# A Nanobody Against a MarR-Type Protein from Desulfovibrio

One arginine stands out at this site: a long, positively charged side chain on a helix whose other exposed residues include small alanines, a glycine and greasy leucines. It belongs to the target, an HTH marR-type domain-containing protein from Desulfovibrio. MarR-family proteins are typically DNA-binding regulators of transcription. The binder is a nanobody, which makes most of its contacts through three loops, CDR1 to CDR3.

Target sequence: MHERRVSFGYRIGQLHRLAAQHIRRNLAPLGIEQGQVPFLAELFHEEGQTQEMLAARLHIDKGVTARTLARLEEAGLVLRRQNPANRRQKLVYLAESMRSRREEFFAPLHRLTEELAQGFSEEERAATLALLDRMIGNLCCQRIVDDEAVRGHAQCAVPPCRSVPDSGE

Starting nanobody: QVQLVESGGGLVQPGGSLRLSCAASRSLSEFSFIGWYRQAPGKERESVASHTTGLPITYADSVKGRFTISRDNAKNTVYLQMNSLKPEDTAVYYCTTILFGGGRWSWGQGTQVTVSS

Computed backbone of the complex, before any changes:
């Protein structure tokens, strides 16, 4: 029985669609499409990643990643450079025009968080963020729970949502 | 990237006590989740004690009243005080964390606890 009362998936879908509407309205003046936001946010955290690293870290399909980065480059928001250590790879960087607009880029995202948490106590806000992190972690680590890497020194064998892979053995 | 190093395990008699330590490479305030898990031979890994930020500490029923999770923020260290130890507490104990916004479990290498006469 699939009842909305107990479904995380139903709520996640609703939140995603509503958040996307907010993002489209508030980032369109910067020439940024909603689907581009995860890539730009990740590049503000760390430039010089490969397309493969970005796709893996963001949990986004490789084909979608390639097309999105191409549109970002065409719009002059990112640059792609051949990796000197591996000429079959390209490294992705923010264009200077985008790098200089960090505050403009993040302000709408911070405002979205404040709107979502409207009326929350400090404890409710912290708990909500922490529980979302746990749900994400459960999905990431579920695919590798049977992997020996999770037992020992390893974090999730699947690339992390927001950090570089472990320097595992 | 988060590194976790557990210590304090060993051999102890039933009724004894041990304190496990977990040194983290990041400030503890950066974690949305901190916990201790254990895995006994031939058994699945199970939660022992956990703290999700903003919620009360949770203990497994089998350890309530005997085990206490705590922390020293200045040392970036999480502790598990284990009292009134029983043979069934024998396991490898793992420290685990999730960074805020990371959505990924980090695990230590584990420390062996053996409770035997």
């Amino acid at each position: 029985m699939h009842e909305r009362r107990v479904s995380f998936g139903y709520r996640i879908g609703q939140l995603h669609r509503l958040a996307a509407q907010h993002i489209r309205r508030n980032l369109a003046p910067l020439g940024i499409e909603q689907g581009q936001v995860p890539f730009l946010a990740e590049l503000f955290h760390e430039e010089g990643q490969t397309q493969e690293m970005l796709a893996a870290r963001l949990h986004i399909d490789k084909g979608v990643t390639a097309r999105t980065l191409a549109r970002l480059e065409e719009a002059g928001l990112v640059l792609r450079r051949q990796n000197p250590a591996n000429r079959r790879q390209k490294l992705v960087y923010l264009a200077e025009s985008m790098r200089s607009r960090r505050e403009e880029f993040f302000a709408p995202l911070h405002r979205l968080t404040e709107e979502l948490a409207q009326g929350f106590s400090e404890e409710e806000r912290a708990a909500t963020l922490a529980l979302l992190d746990r749900m994400i972690g459960n999905l990431c680590c579920q695919r590798i729970v049977d992997d020996e890497a999770v037992r020992g020194h390893a974090q999730c064998a699947v690339p992390p949502c927001r950090s570089v892979p472990d320097s595992g053995e | 990237q988060v590194q976790l190093v557990e210590s304090g395990g060993g051999l102890v008699q039933p009724g004894g006590s041990l304190r496990l330590s977990c040194a983290a490479s990041r400030s503890l305030s950066e974690f949305s989740f901190i916990g201790w898990y254990r895995q006994a031979p031939g058994k699945e890994r199970e939660s022992v004690a956990s703290h999700t930020t903003g919620l009360p500490i949770t203990y497994a029923d089998s350890v309530k009243g005997r085990f206490t999770i705590s922390r020293d923020n200045a040392k970036n260290t999480v502790y598990l005080q284990m009292n009134s130890l029983k043979p069934e507490d024998t396991a490898v104990y793992y420290c685990t964390t999730i960074l805020f916004g990371g959505g990924r479990w980090s695990w230590g290498q584990g420390t062996q606890v053996t409770v035997s006469s």

Numbering runs sequentially along each chain, not by an antibody scheme. The arginine is Arg134, and in the starting model the nanobody's Phe33, Thr52 and Ile98 all touch it. Every structure and verdict here is computed; no affinity has been measured. Each round makes one or two replacements in the reference, the running best design, and only a predicted improvement becomes the new reference.

1. Q: What do F100G and G103N do together in CDR3?
A: The pair is predicted to be damaging, so the starting design stays the reference. Phe100 packs on the target's Leu129, and Gly103 pairs backbone to backbone with the target's Gly137. Gly100 and Asn103 keep only marginal contacts, and the pose shifts. Trp107 gains packing on the target's Pro159, while Ser106 loses its hydrogen bond to Gln155. Loss of the aromatic ring at 100 probably contributes, though the two replacements are not separated.

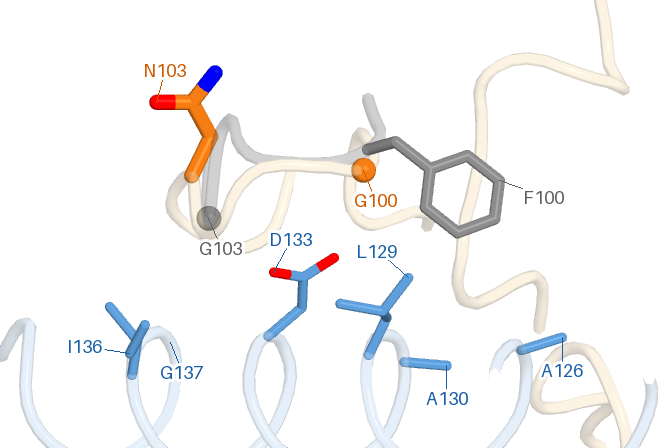
Close-up of F100G and G103N, with the old side chains gray, the new ones orange and target residues including Leu129, Asp133 and Gly137 blue. Only one of the repeated predictions is pictured each time, with dashes for its possible hydrogen bonds; only those that persist from model to model count as bonds in the text.

2. Q: How does the CDR3 tip respond to G102Y?
A: This replacement is predicted to be advantageous, and Tyr102 is carried forward in the new reference. Gly102 has only a glancing contact with the target's Asp133. Tyr102 hydrogen-bonds to the target's His45, on a helix, although the pose shifts and Ser106 loses its bond to Gln155. A likely reason is that tyrosine brings a polar, aromatic side chain where glycine has none.

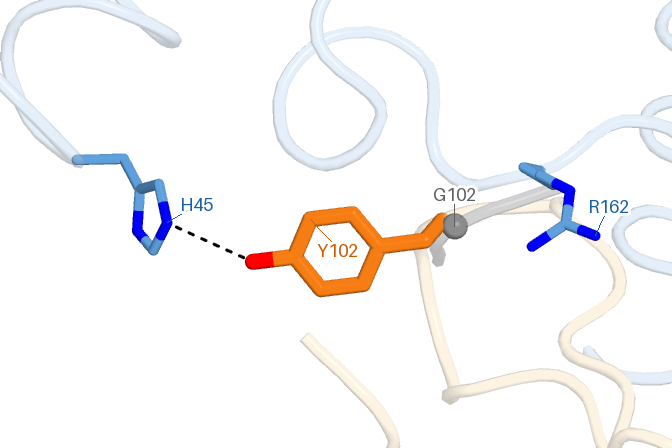
Close-up of G102Y with the target's His45 and Arg162.

3. Q: Can T52W in CDR2 be combined with G101K in CDR3?
A: Together they are predicted to be strongly damaging, and the reference is unchanged. Thr52 packs on the target's Ala130, Leu131 and Arg134 and hydrogen-bonds to Arg134; the backbone of Gly101 bonds to the target's Asp133. The model finds no reliable placement for the changed design, so its new contacts are unknown. Both side chains are much larger than the originals, and crowding is a plausible cause.

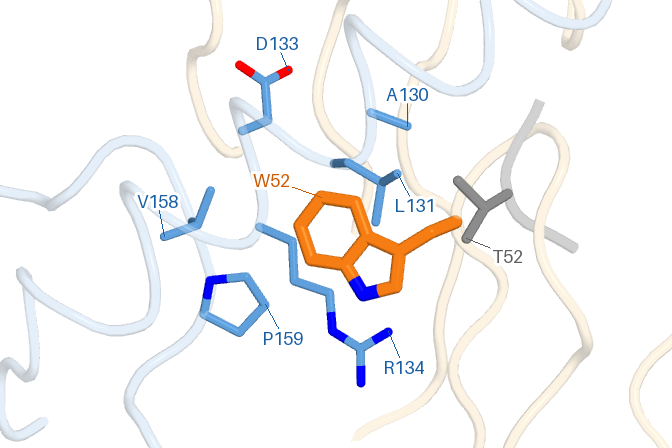
Close-up of T52W with target residues including Ala130, Leu131 and Arg134.

4. Q: What if a CDR2 leucine is trimmed by L55V?
A: The replacement is predicted to be tolerated, with essentially no change, and the reference keeps Leu55. Leu55 packs on the target's Ala127 and Leu131; Val55 keeps only Leu131. As the pose shifts, Ser32 gains packing on Asp133 and Phe100 on Ala130. Valine is smaller but still greasy, which may be why little is lost.

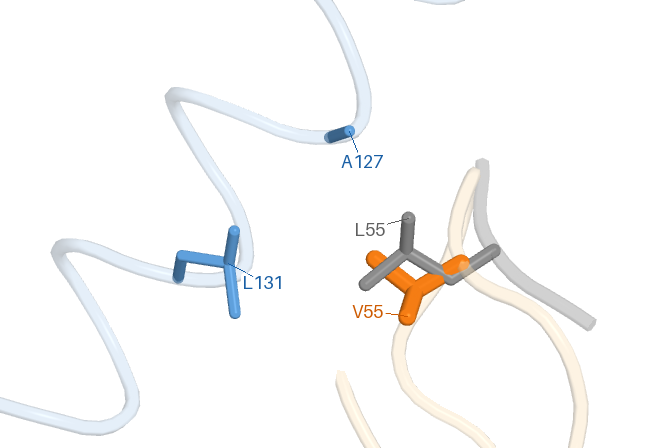
Close-up of L55V with the target's Ala127 and Leu131.

5. Q: Does CDR1 accept S32M?
A: No: this single replacement is predicted to be strongly damaging, and Ser32 stays in the reference. Ser32 packs on the target's Ala130 and hydrogen-bonds to Asp133. With Met32 the predicted complex is too uncertain to read contacts from. Methionine is bulkier and its side chain cannot offer serine's hydroxyl to Asp133, a likely reason for the drop.

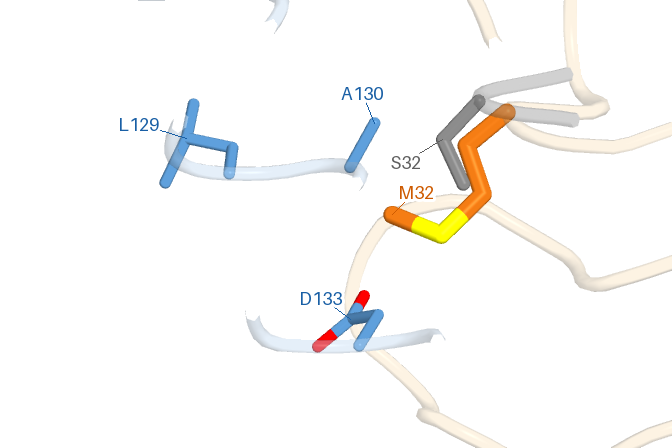
Close-up of S32M with the target's Leu129, Ala130 and Asp133.

6. Q: What follows from T53F in CDR2 with I98K in CDR3?
A: A strongly damaging result is predicted, and neither replacement is kept. Thr53 lies lightly against the target's Ala126, Ala127 and Ala130, while Ile98 packs on the target's Asp133 and Arg134. No trustworthy arrangement emerges for Phe53 or Lys98. Phenylalanine is far larger than threonine and may not fit beside the helix, but the share of each replacement is unknown.

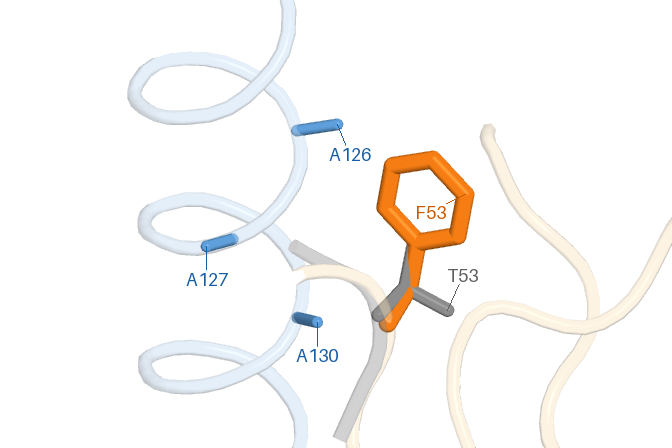
Close-up of T53F with the target's Ala126, Ala127 and Ala130.

7. Q: And T53A in CDR2 with W105F in CDR3?
A: The combination is predicted to be advantageous, so Ala53 and Phe105 both enter the new reference. Thr53 makes only light contacts; Ala53 pairs backbone to backbone with the target's Ala127. Trp105 packs on the target's Gly137, and Phe105 reaches both Gly137 and Cys141. Phe100 also packs on Leu129. Smaller side chains that keep an aromatic ring at 105 may suit this surface, though neither replacement can claim the gain alone.

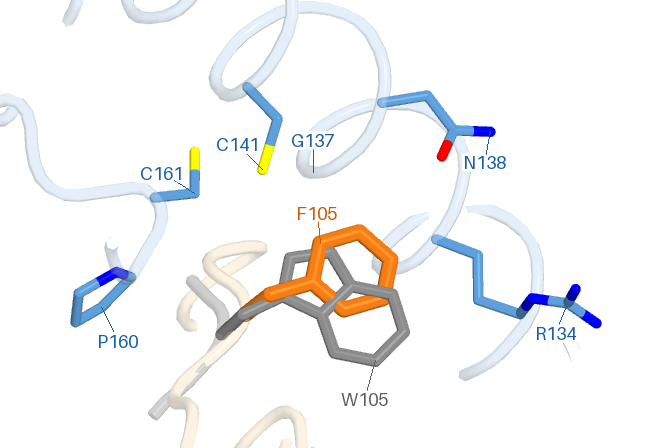
Close-up of W105F with target residues including Gly137, Asn138 and Cys141.

8. Q: Is T52Y in CDR2 compatible with G101N in CDR3?
A: The two are predicted to be strongly damaging together, leaving the reference as it is. At stake are Thr52's packing on the target's Ala130, Leu131 and Arg134, its hydrogen bond to Arg134, and the bond from Gly101's backbone to Asp133. What Tyr52 and Asn101 would touch cannot be said with confidence. Again both side chains are larger than those they replace, so crowding remains a reasonable inference.

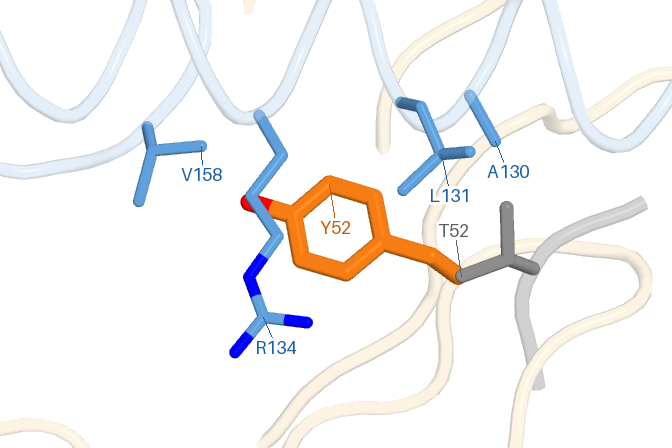
Close-up of T52Y with the target's Ala130, Leu131, Arg134 and Val158.

9. Q: What do the neighbouring CDR3 replacements G103R and R104T do?
A: They are predicted to be strongly damaging as a pair, and the reference stands. Gly103 pairs through its backbone with the target's Gly137; Arg104 packs on the target's Arg57 and its side chain hydrogen-bonds to that residue's backbone. The altered loop has no dependable modelled position. Threonine is too short to replace arginine's reach, which may matter, but G103R could equally be at fault.

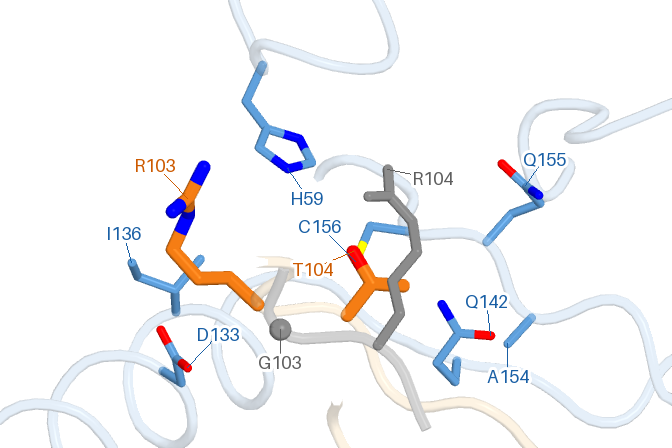
Close-up of G103R and R104T with target residues including Asp133, Ile136 and Cys156.

10. Q: Can two glycines gain side chains through G54Q in CDR2 and G101D in CDR3?
A: The prediction is strongly damaging, and both glycines remain in the reference. Gly54 sits lightly near the target's Glu123, Ala126 and Ala127, and the backbone of Gly101 hydrogen-bonds to the target's Asp133. The model gives no firm placement for Gln54 or Asp101. Added bulk at close-fitting glycines is a possible cause, but the two effects are not separated.

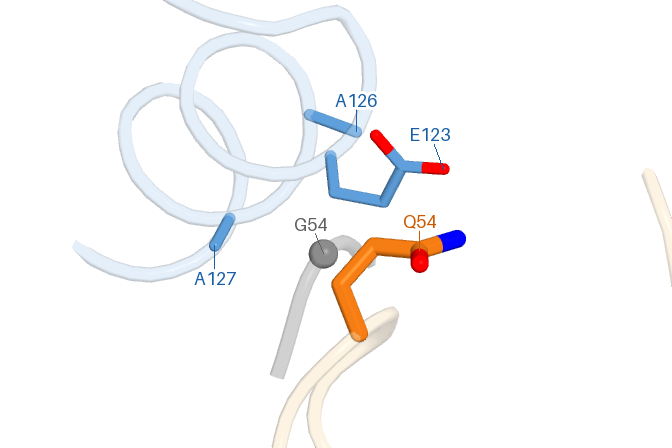
Close-up of G54Q with the target's Glu123, Ala126 and Ala127.

11. Q: How does the design take L55D in CDR2 alongside Y102N in CDR3?
A: Badly, by prediction: the pair is strongly damaging and is not carried forward. Leu55 packs on the target's Ala127 and Leu131, and Tyr102 hydrogen-bonds to the target's His45. Contacts for Asp55 and Asn102 cannot be assigned reliably. A charged aspartate is a poor match for that greasy pair, a likely factor, although Y102N may contribute.

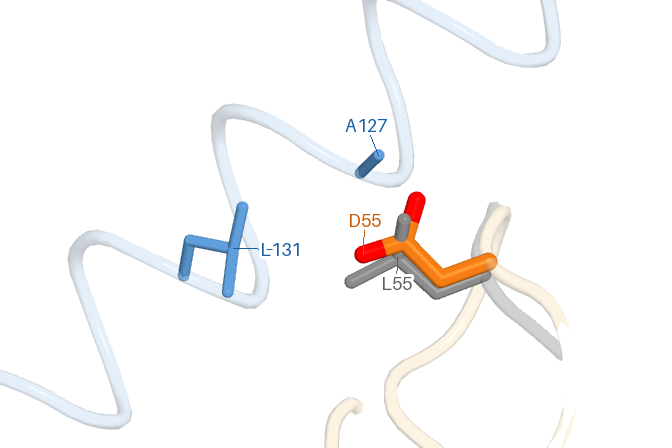
Close-up of L55D with the target's Ala127 and Leu131.

12. Q: Would the small step G103S be acceptable in CDR3?
A: It is predicted to be strongly damaging, even as a single replacement, so Gly103 stays. The contacts do not explain this. Ser103 keeps the backbone pairing with the target's Gly137, and adds a hydrogen bond to Asp133 and packing on Asp133 and Ile136. The pose does shift, but which part of that shift is costly remains unclear.

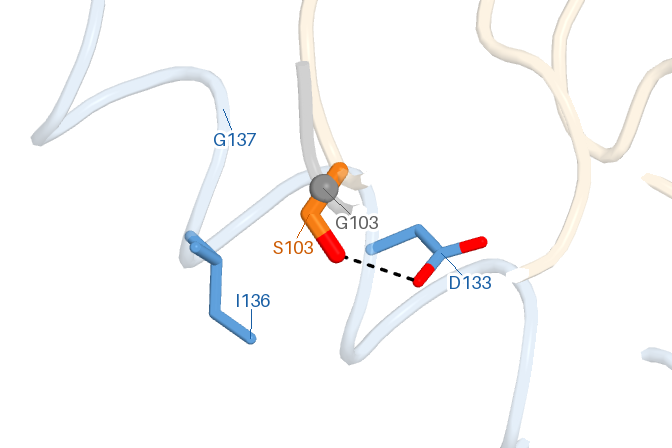
Close-up of G103S with the target's Asp133, Ile136 and Gly137.

13. Q: What does G54L do by itself in CDR2?
A: It is predicted to be damaging, and the reference keeps Gly54. Leu54 turns light contacts into packing on the target's Glu123, Ala126 and Ala127, and Phe100 gains packing on Ala130. In exchange, Ala53 loses its backbone pairing with Ala127, and Arg104 its bond to the backbone of Arg57. The bulk of leucine probably costs more than its extra contact returns.

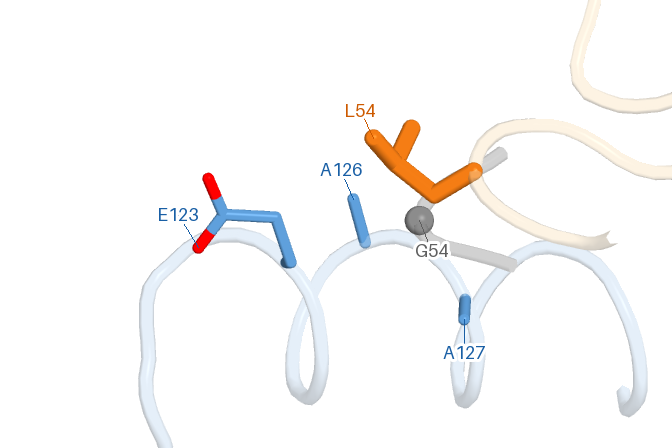
Close-up of G54L with the target's Glu123, Ala126 and Ala127.

14. Q: What happens with R104S and F105H in CDR3?
A: Together they are predicted to be strongly damaging, and neither is adopted. Arg104 packs on the target's Arg57 and bonds to its backbone, while Phe105 packs on the target's Gly137 and Cys141. After a shift in pose, Ser104 only grazes Cys156, and His105 has just faint contacts, including Gly137 and Cys141. Serine's short side chain likely cannot stand in for arginine, though the two replacements are not separated.

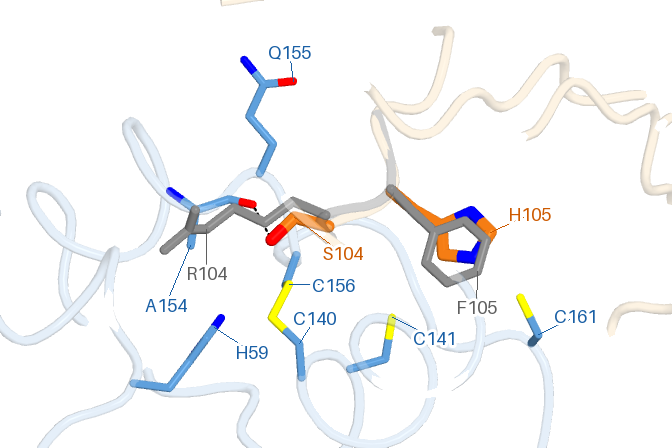
Close-up of R104S and F105H with target residues including Cys141, Gln155 and Cys156.

15. Q: And F105Y with S106R, also in CDR3?
A: This pair is predicted to be advantageous, and Tyr105 and Arg106 both join the reference. Phe105 packs on the target's Gly137 and Cys141; Tyr105 keeps both, adds packing on Asn138 and hydrogen-bonds to it. Ser106 only brushes the target's Pro160, whereas Arg106 forms a salt bridge with Glu169, in a loop. The pose shifts too. Added polar and charged partners plausibly help, but the gain cannot be divided between them.

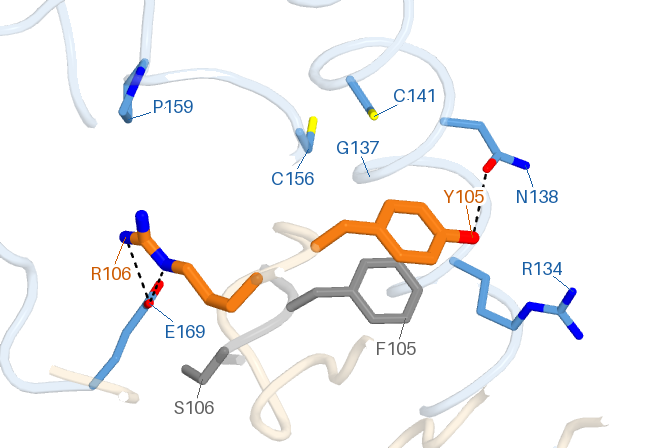
Close-up of F105Y and S106R with target residues including Asn138, Cys141 and Glu169.

The last reference is the overall best design, carrying T53A, G102Y, F105Y and S106R relative to the start (position 105 passes from tryptophan through phenylalanine to tyrosine). It is predicted to be far better than the starting design, with a confidently modelled interface; whether it binds is unknown.

Final nanobody: QVQLVESGGGLVQPGGSLRLSCAASRSLSEFSFIGWYRQAPGKERESVASHTAGLPITYADSVKGRFTISRDNAKNTVYLQMNSLKPEDTAVYYCTTILFGYGRYRWGQGTQVTVSS

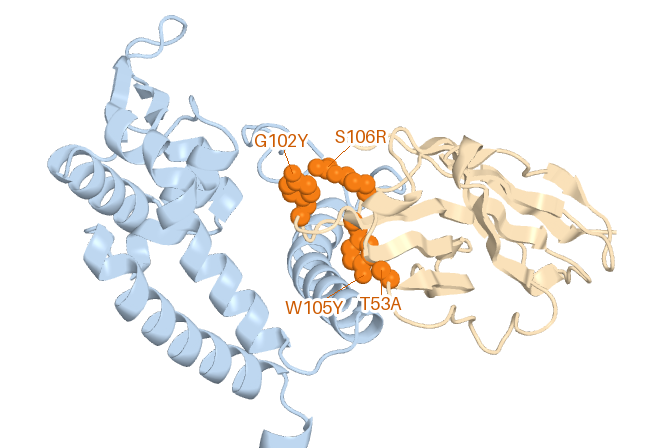
The whole final complex, with the target pale blue, the binder pale orange and the side chains that differ from the start shown as orange spheres.

What does this target want from a binder? The predictions favor a small, polar Ser32 facing the target's Asp133, and a greasy side chain at 55 against Ala127 and Leu131, where valine also serves. They favor threonine at 52 beside Arg134; tryptophan and tyrosine fail there, but only alongside changes at Gly101. Small alanine suits 53, though it arrives together with W105F.

Gly54 and Gly103 are best left alone: single replacements at each are predicted to be damaging. Gly101 looks equally restrictive, but is never tested by itself. Glycine is not a rule for the whole loop, since Tyr102 is advantageous on its own. The predictions also favor an aromatic ring at 105, with tyrosine the latest choice, and arginine at 106 near Glu169, although these two arrive together. Phe100 and Arg104 seem worth keeping, with the same doubt about paired changes. Above all, avoid bulk where the binder lies close to the helices, and do not assume that more contacts mean a better design.